# Designing a minibinder against a Bartonella acyltransferase

The target is the RTX toxin-activating lysine-acyltransferase from Bartonella.

Target sequence: MSVNENSSPSLIDPLTALGAMVVLMLTSPLYRRWRIWDIERNLGPALQTGQYKLYKNERGEFCAFITWAFLDEKNHQSMLEKGEFLPDANWQNGKYVWFIDCAAPYGHTAHIVRDMQRNIFPDQHYCYAVRRNEDGGIRKIARWCCYRAQNPAK

Starting binder sequence: GIDWEEIERRAKDPDRAIYYIIANIFGSSPSSSERIKEILSAFLRRVGSEEFRSLSSEEKLEVKLEFIRKARQ

Structure prediction before any mutation:
């Protein structure tokens, strides 16, 4: 299964990106119960900063998205302990890469993680995510080694 | 076109209705008019504001219903 590479987020109108994300959320058990406030809180900063990627399948249809933040130490610890960043978190002021939301209702999660590791954050030692149950509770904290961590001679 | 009867039938609350409106306008068929885009942009700016956050639950509901009505027109 192949996924088209997308150009930078600045080439997609933000409302179009939001629409694609909402379509994917409606097919995802975790996200389809979100209130409109949750969209602004969790997707708003990603759309504002361009810290997201949308994926298209071979037919040109949106099939997945992922968003991320660069969290500081305080918010990194809050994510590790509580699975939530602080309400006033700046998404661009830290060194810890956290994937915030990922909707891949058609089975593209492994492809997205590999794309993040190899193409988007190849120089990051680790990237993090909170994996959640369908009720939103924390299942586990996930950590991935990115390309440079897997190839330390570079 | 938007199937307003389908949205009304499927939506269990105003947030779901707004989700379905956004999905129909922007997600699967992004040929929406500039008028509808402007209405959505204004709504999102308001929802993200400090003013909106200070509203009562009833007032927040009315803001959502106002958007739904405007989008249908």
């Amino acid at each position: 299964m192949s996924v088209n590479e997308n150009s930078s987020p600045s080439l997609i109108d933000p409302l179009t990106a939001l629409g694609a994300m909402v379509v994917l959320m409606l097919t995802s058990p975790l996200y389809r119960r979100w209130r409109i406030w949750d969209i602004e809180r969790n997707l708003g900063p990603a759309l504002q900063t361009g810290q997201y990627k949308l994926y298209k399948n071979e037919r040109g249809e949106f099939c997945a998205f992922i968003t991320w933040a660069f969290l500081d130490e305080k918010n990194h610890q809050s994510m590790l302990e509580k699975g939530e960043f602080l309400p006033d978190a700046n998404w661009q002021n830290g060194k810890y890469v956290w994937f915030i939301d990922c909707a891949a209702p058609y089975g593209h999660t492994a492809h997205i993680v590999r794309d993040m590791q190899r193409n988007i954050f190849p120089d990051q030692h680790y990237c993090y995510a909170v994996r959640r149950n369908e009720d939103g509770g924390i299942r586990k904290i996930a950590r991935w080694c990115c390309y440079r961590a897997q190839n330390p001679a570079k | 076109g938007i199937d307003w009867e389908e949205i009304e039938r499927r939506a269990k609350d105003p947030d779901r209705a707004i989700y379905y409106i956004i999905a129909n306008i922007f997600g699967s068929s992004p040929s929406s008019s500039e008028r509808i885009k402007e209405i959505l942009s204004a709504f999102l700016r308001r929802v993200g504001s400090e003013e909106f956050r200070s509203l009562s639950s009833e007032e927040k509901l009315e803001v959502k219903l106002e958007f739904i009505r405007k989008a249908r027109q």

All structures and binding outcomes here are computed predictions, and none has been measured.

Variant 1. The binder's V47, in helix 3, only grazes target W37 and E40. Changing it, V47->N, is likely a setback, and the starting design stays. The variant has no reliable predicted placement on the target, so its contacts cannot be read. A polar amide may suit the edge of a tryptophan less well than valine does.

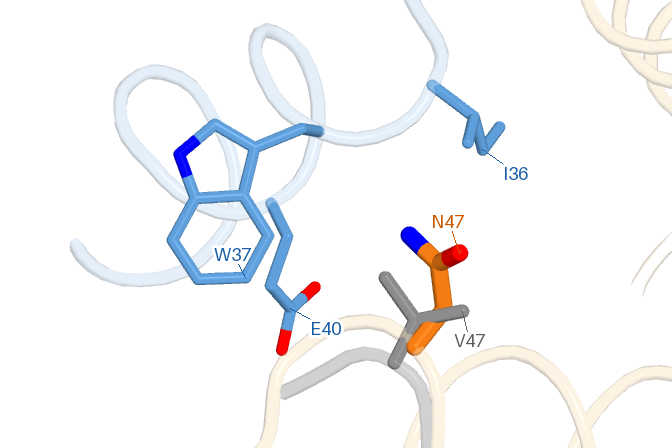
V47->N overlaid on the earlier pose, with the old side chain gray, the new one orange, and target I36, W37 and E40 blue. Each close-up shows one of several predicted models, with close polar atoms joined by dashes; the text goes by what most predictions agree on, which may be fewer bonds.

Variant 2. Let's talk about I22->K with F52->H. Binder I22, in helix 2, rests against target V22, and binder F52, in helix 4, against target W37. The pair is predicted to hurt binding, and no dependable complex emerges. Burying a lysine's charge against valine could be costly, but the two effects cannot be separated.

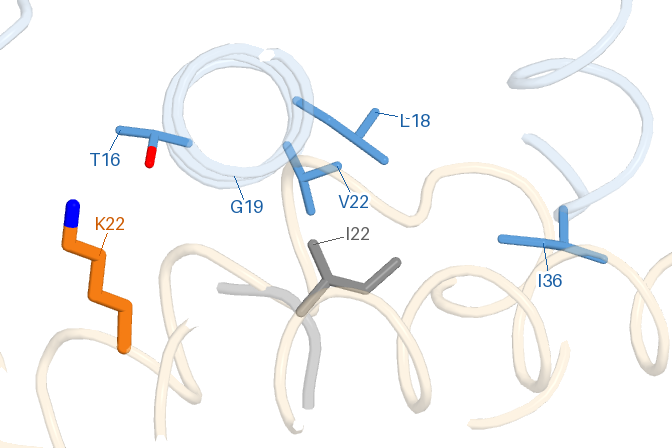
I22->K overlaid on the earlier pose, near target L18, G19 and V22.

Variant 3. D15->T alters a helix 2 aspartate that lies against target R35 and hydrogen-bonds to the backbone of target I36. In this binder, the change reduces predicted binding and leaves the docking uncertain. Threonine may miss the backbone bond, and it has no negative charge to complement the arginine.

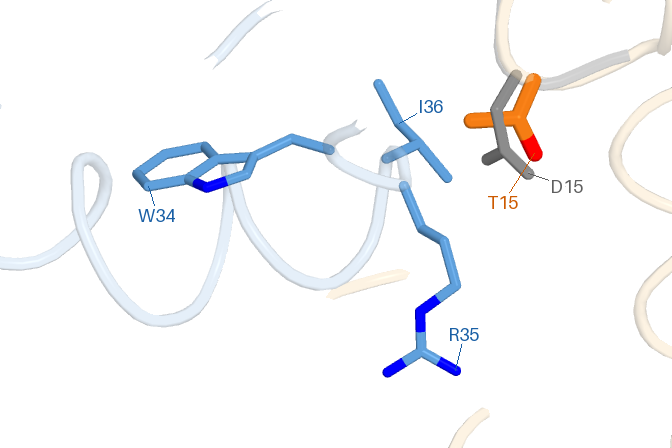
D15->T overlaid on the earlier pose, beside target W34, R35 and I36.

Variant 4. S41->I replaces a helix 3 serine that just brushes target L15. Carrying it, the binder is expected to interact more weakly than the starting design, still the best so far. No trustworthy geometry shows why. Isoleucine beside leucine sounds attractive, but a branched side chain may not fit here.

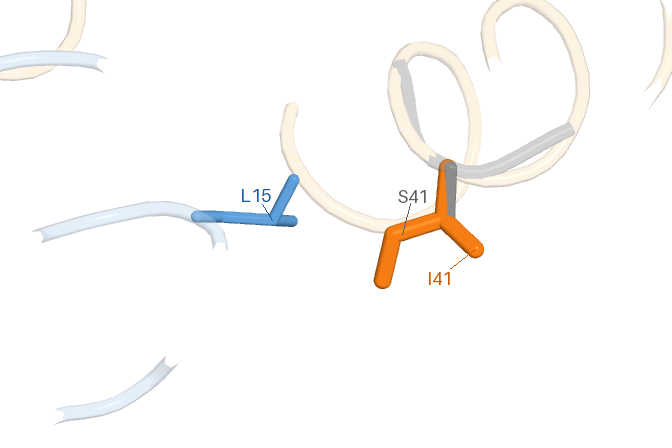
S41->I overlaid on the earlier pose, next to target L15.

Variant 5. Y19->T changes a helix 2 tyrosine that nestles among target V22, L26, W34, I36 and I39 and hydrogen-bonds to the target backbone at W34 and R35. In this variant, predicted binding is weaker than in the starting design, with no settled placement. Threonine is probably too small to cover this hydrophobic patch.

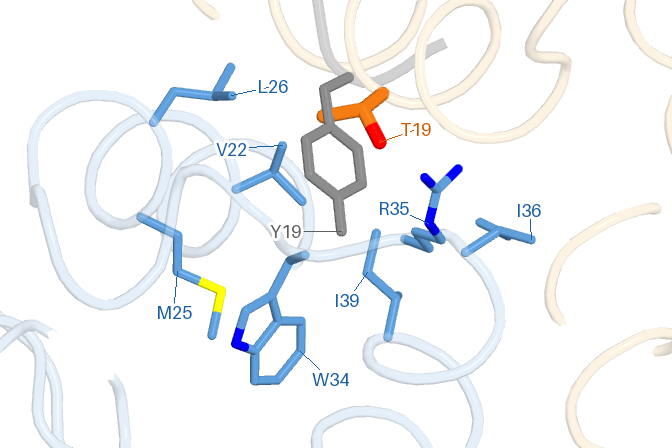
Y19->T among target V22, L26, W34, I36 and I39.

Variant 6. Binder S28 sits in a loop and makes no lasting contact with the target. S28->I is likely a step backward. The complex is too uncertain for contacts to explain this, though an exposed loop may accommodate a small polar residue more easily than a bulky hydrophobic one.

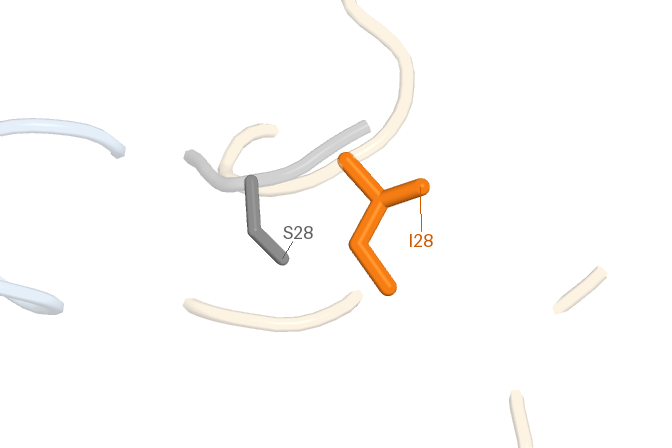
S28->I, with no target residue close enough to draw.

Variant 7. Consider N24->H, at a helix 2 position with no consistent target contact. It is predicted to help binding, and this becomes the best design so far. The histidine makes no consistent contact either. Elsewhere, binder K37 gains a salt bridge with target D13 and a hydrogen bond to target T16, while binder Y19 loses its bond to the backbone of target R35. The benefit seems indirect, perhaps a shift in how the helices sit.

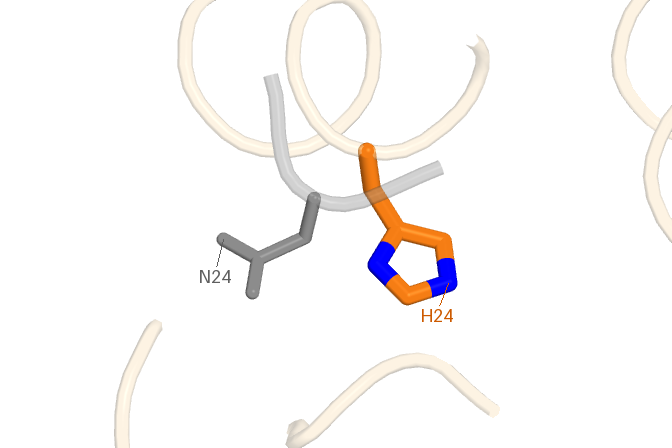
N24->H, with no target residue close enough to draw.

Variant 8. R53->W replaces a helix 4 arginine that leans on target W37. In this binder, the change sharply reduces predicted binding relative to the N24->H design, and the bound arrangement is unclear. A flexible arginine can lay its charge over an aromatic ring, which a rigid, neutral tryptophan cannot, and that may be what is lost.

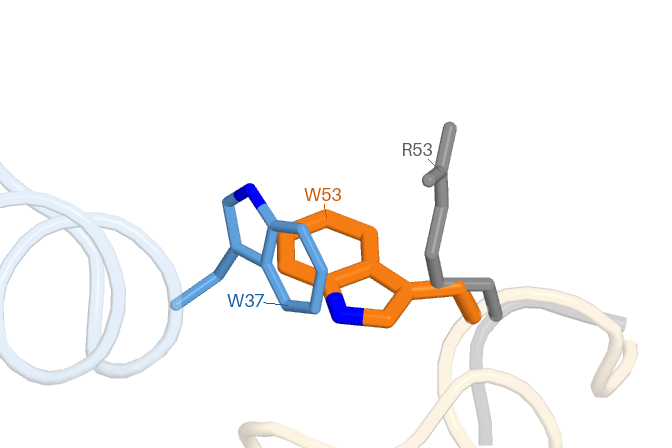
R53->W overlaid on the earlier pose, beside target W37.

Variant 9. Y20->A acts on a helix 2 tyrosine that touches target L26. Carrying it, the binder forms a far weaker predicted interaction than the best design so far and cannot be placed reliably. Alanine's methyl group probably leaves the leucine uncovered.

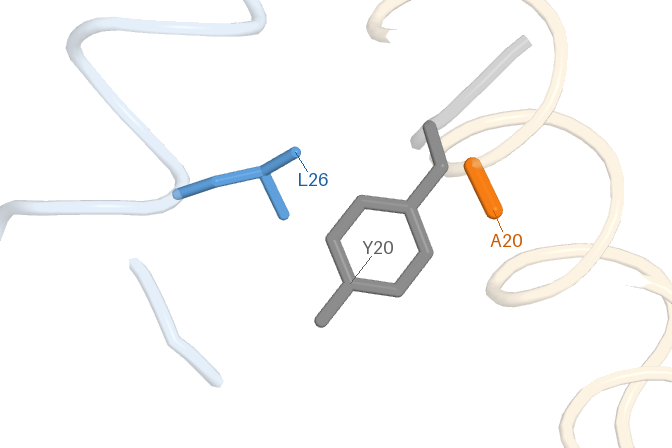
Y20->A next to target L26.

Variant 10. Y19->F removes the hydroxyl from the helix 2 tyrosine, which at this stage contacts target V22, M25, L26 and I39 and hydrogen-bonds to the backbone of target Y31. In this variant, modelled binding is far stronger than in the best design so far, and the change is kept alongside N24->H. The phenylalanine sits against target V22, L26, W34, R35, I36 and I39. Plausibly, burying the hydroxyl costs more than its hydrogen bond repays, and the bare ring settles better into the patch.

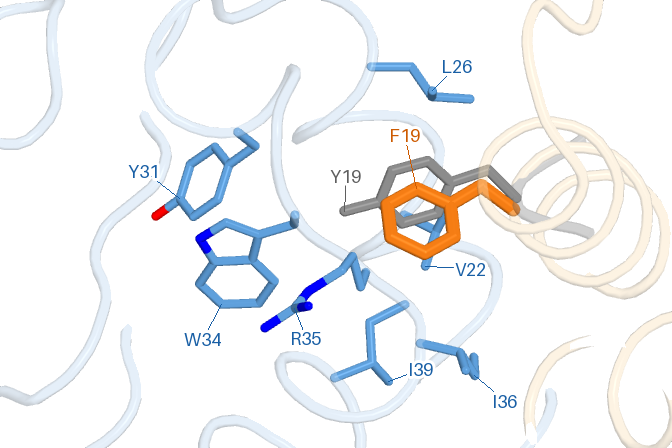
Y19->F among target V22, L26, Y31, W34, I36 and I39.

Variant 11. R16->E and F19->Y both fall in helix 2. Binder R16 hydrogen-bonds to the target backbone at R32 and W34, and F19 fills the patch just described. The pair is likely a major setback, with no credible docking. Glutamate cannot donate hydrogen bonds to backbone carbonyls, but restoring the tyrosine could account for much of the loss by itself.

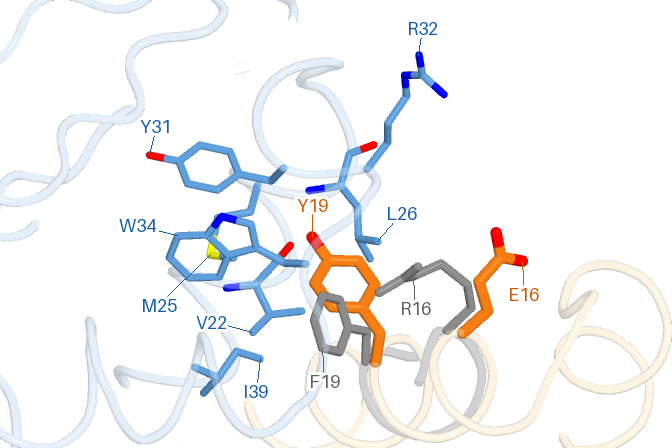
R16->E and F19->Y overlaid on the earlier pose, near target V22, L26, R32 and W34.

Variant 12. Let's turn to F19->V, which replaces the helix 2 ring lying between target V22, L26, W34 and their neighbours. It is predicted to hurt binding badly, and the new contacts are unresolved. Valine is hydrophobic too, so the position appears to need size or a flat shape as well.

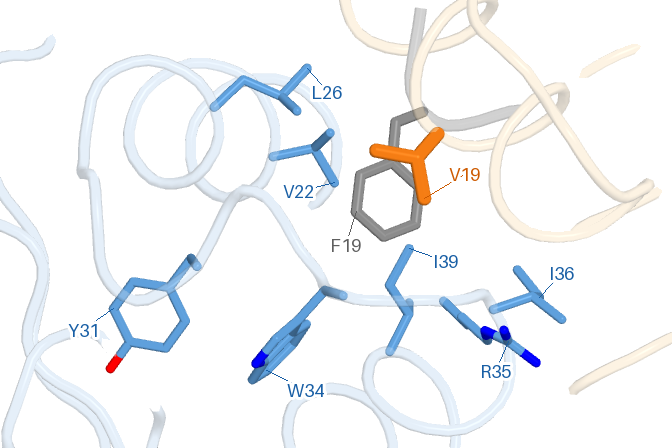
F19->V among target V22, L26, W34, I36 and I39.

Variant 13. F26->I comes with L44->M. Binder F26, in helix 2, touches target G19, A20 and F62, and binder L44, in helix 3, touches target I36. Together the changes boost predicted binding, and both are carried forward. I26 meets target G19, A20 and V23, while M44 reaches target I36 and E40. Binder F19, A23 and I25 gain contacts with target M25, V23 and T16 respectively, though binder F19 and V47 lose target I36. A smaller residue at 26 may let helix 2 lie closer, or flexible methionine may fit better; neither change is tested alone.

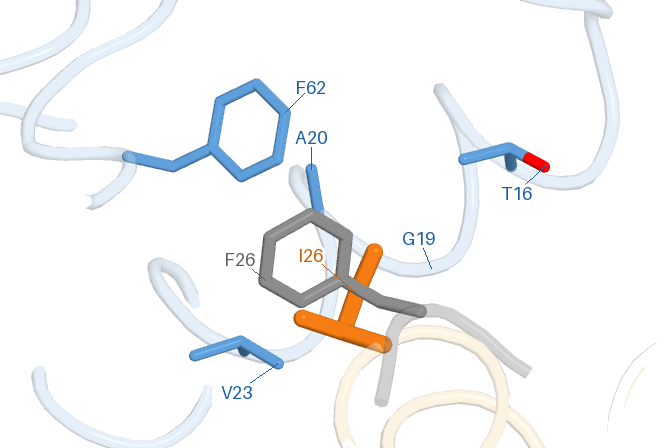
F26->I near target T16, G19, A20, V23 and F62.

Variant 14. D15->G removes the helix 2 side chain that still touches target R35 and bonds to the backbone of target I36. Carrying it, the binder is expected to hold the target far more weakly than the new best design does, and its position is uncertain. As with threonine, the missing carboxylate is a likely cause, and glycine may also loosen the helix.

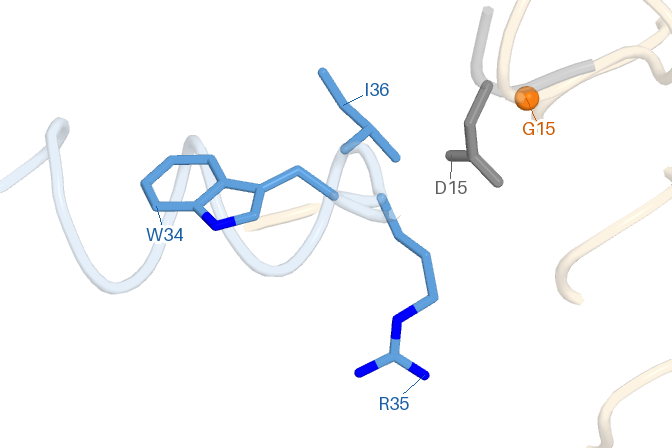
D15->G overlaid on the earlier pose, beside target W34, R35 and I36.

Variant 15. F19->Y is made alone, on a helix 2 ring now contacting target V22, M25, L26, W34, R35 and I39. In this variant, computed binding is far weaker than in the best design so far. The tyrosine keeps most of those neighbours, trades target R35 for I36, and hydrogen-bonds to the backbone of target W34. Binder I26 gains target T16, and binder F52 and K60 gain target W37. However, binder A23 loses target V23, and binder I25 and K37 no longer press against target T16. Accommodating the hydroxyl may shift the binder, so an added hydrogen bond need not be a net gain.

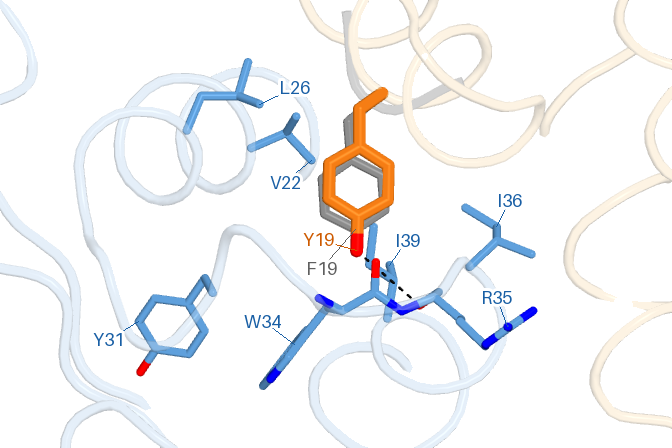
F19->Y among target V22, L26, Y31, W34, I36 and I39.

Variant 16. Binder Y20, in helix 2, covers target L26, and binder V47, in helix 3, now rests on target W37 and E40. Y20->M with V47->Y is likely a large setback, and yields no dependable complex. Methionine may be a poor substitute for the ring at 20, or tyrosine may crowd position 47; either could be responsible.

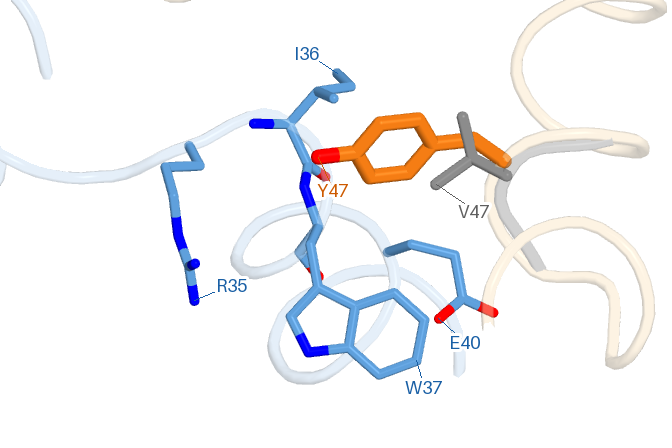
V47->Y overlaid on the earlier pose, near target R35, I36, W37 and E40.

Variant 17. Let's talk about R16->L with K64->I. Binder R16, in helix 2, bonds to the target backbone at R32 and W34, while binder K64, in helix 5, only skims target I36. The pair is predicted to hurt binding greatly, leaving no clear placement. Losing the arginine's hydrogen bonds is the likelier cause, although no variant isolates it.

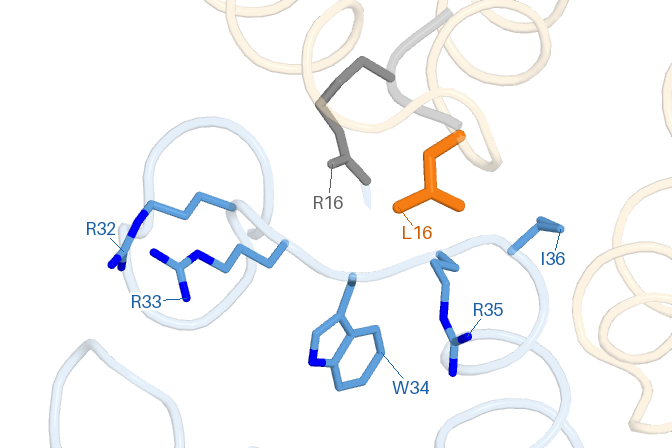
R16->L overlaid on the earlier pose, beside target R32, R33, W34 and R35.

Variant 18. F19->I puts a branched aliphatic side chain in place of the helix 2 ring that spans target V22, M25, L26, W34, R35 and I39. In this binder, the change greatly reduces predicted binding. Isoleucine reaches only target L26, I36 and I39. Binder D15 and V47 gain contact with target I36, but binder A23 and I26 lose target V23, and binder I25 loses target T16. Isoleucine apparently cannot span the patch as a ring does.

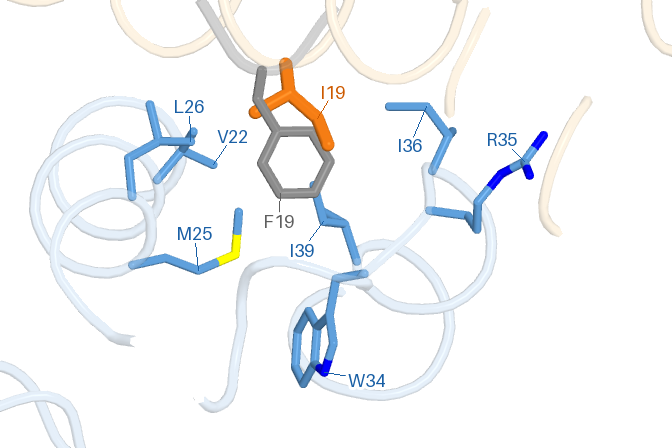
F19->I among target V22, M25, L26, W34, I36 and I39.

Variant 19. E8->A accompanies F19->Y. Binder E8, in helix 1, has no regular target contact, while F19 occupies the same hydrophobic patch. In this variant, predicted binding is far weaker than in the best design so far, and the geometry is unreliable. F19->Y alone causes a large drop, so E8->A cannot be judged.

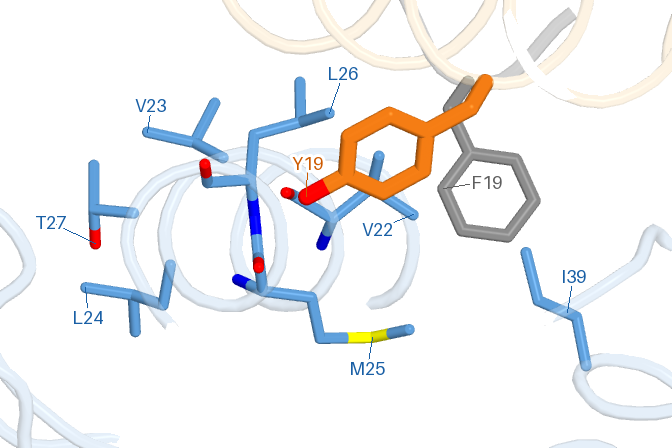
F19->Y overlaid on the earlier pose, near target V22, M25, L26 and I39.

The best design overall is variant 13, carrying Y19->F, N24->H, F26->I and L44->M. It is predicted to bind far better than the starting design, and its interface is modelled with confidence.

Final binder sequence: GIDWEEIERRAKDPDRAIFYIIAHIIGSSPSSSERIKEILSAFMRRVGSEEFRSLSSEEKLEVKLEFIRKARQ

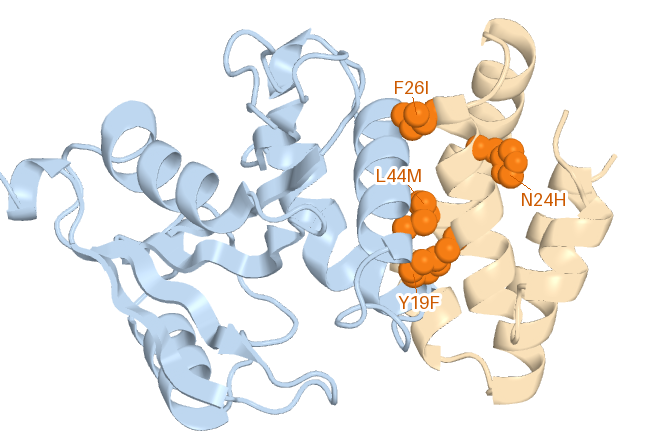
The whole final complex, with the target pale blue, the binder pale orange, and the side chains that differ from the start as orange spheres.

The predictions favor a binder whose helix 2 lays a hydrophobic face across target V22, V23, M25, L26 and I39. The clearest preference is for phenylalanine at binder position 19, a ring without a hydroxyl. Beside it, they favor keeping binder Y20 on target L26 and, less certainly, a nonpolar residue at binder position 22. Binder I26 and M44 are favored as a pair, and H24 seems to help indirectly.

Polar contacts frame this core. Binder D15 and R16 hold the target backbone at R32, W34 and I36, suggesting a need for a carboxylate at 15 and a long hydrogen-bond donor at 16, though the evidence for 16 comes only from paired changes. Binder K37 pairs with target D13, an interaction no variant tests, while a compact V47 and a flexible R53 on the binder suit target W37.

The predictions disfavor tyrosine or a smaller side chain at binder position 19, removing the aspartate at 15, trimming 20 to alanine, and placing asparagine at 47. They also disfavor the bulky hydrophobic residues tried around the edges, at binder positions 28, 41 and 53.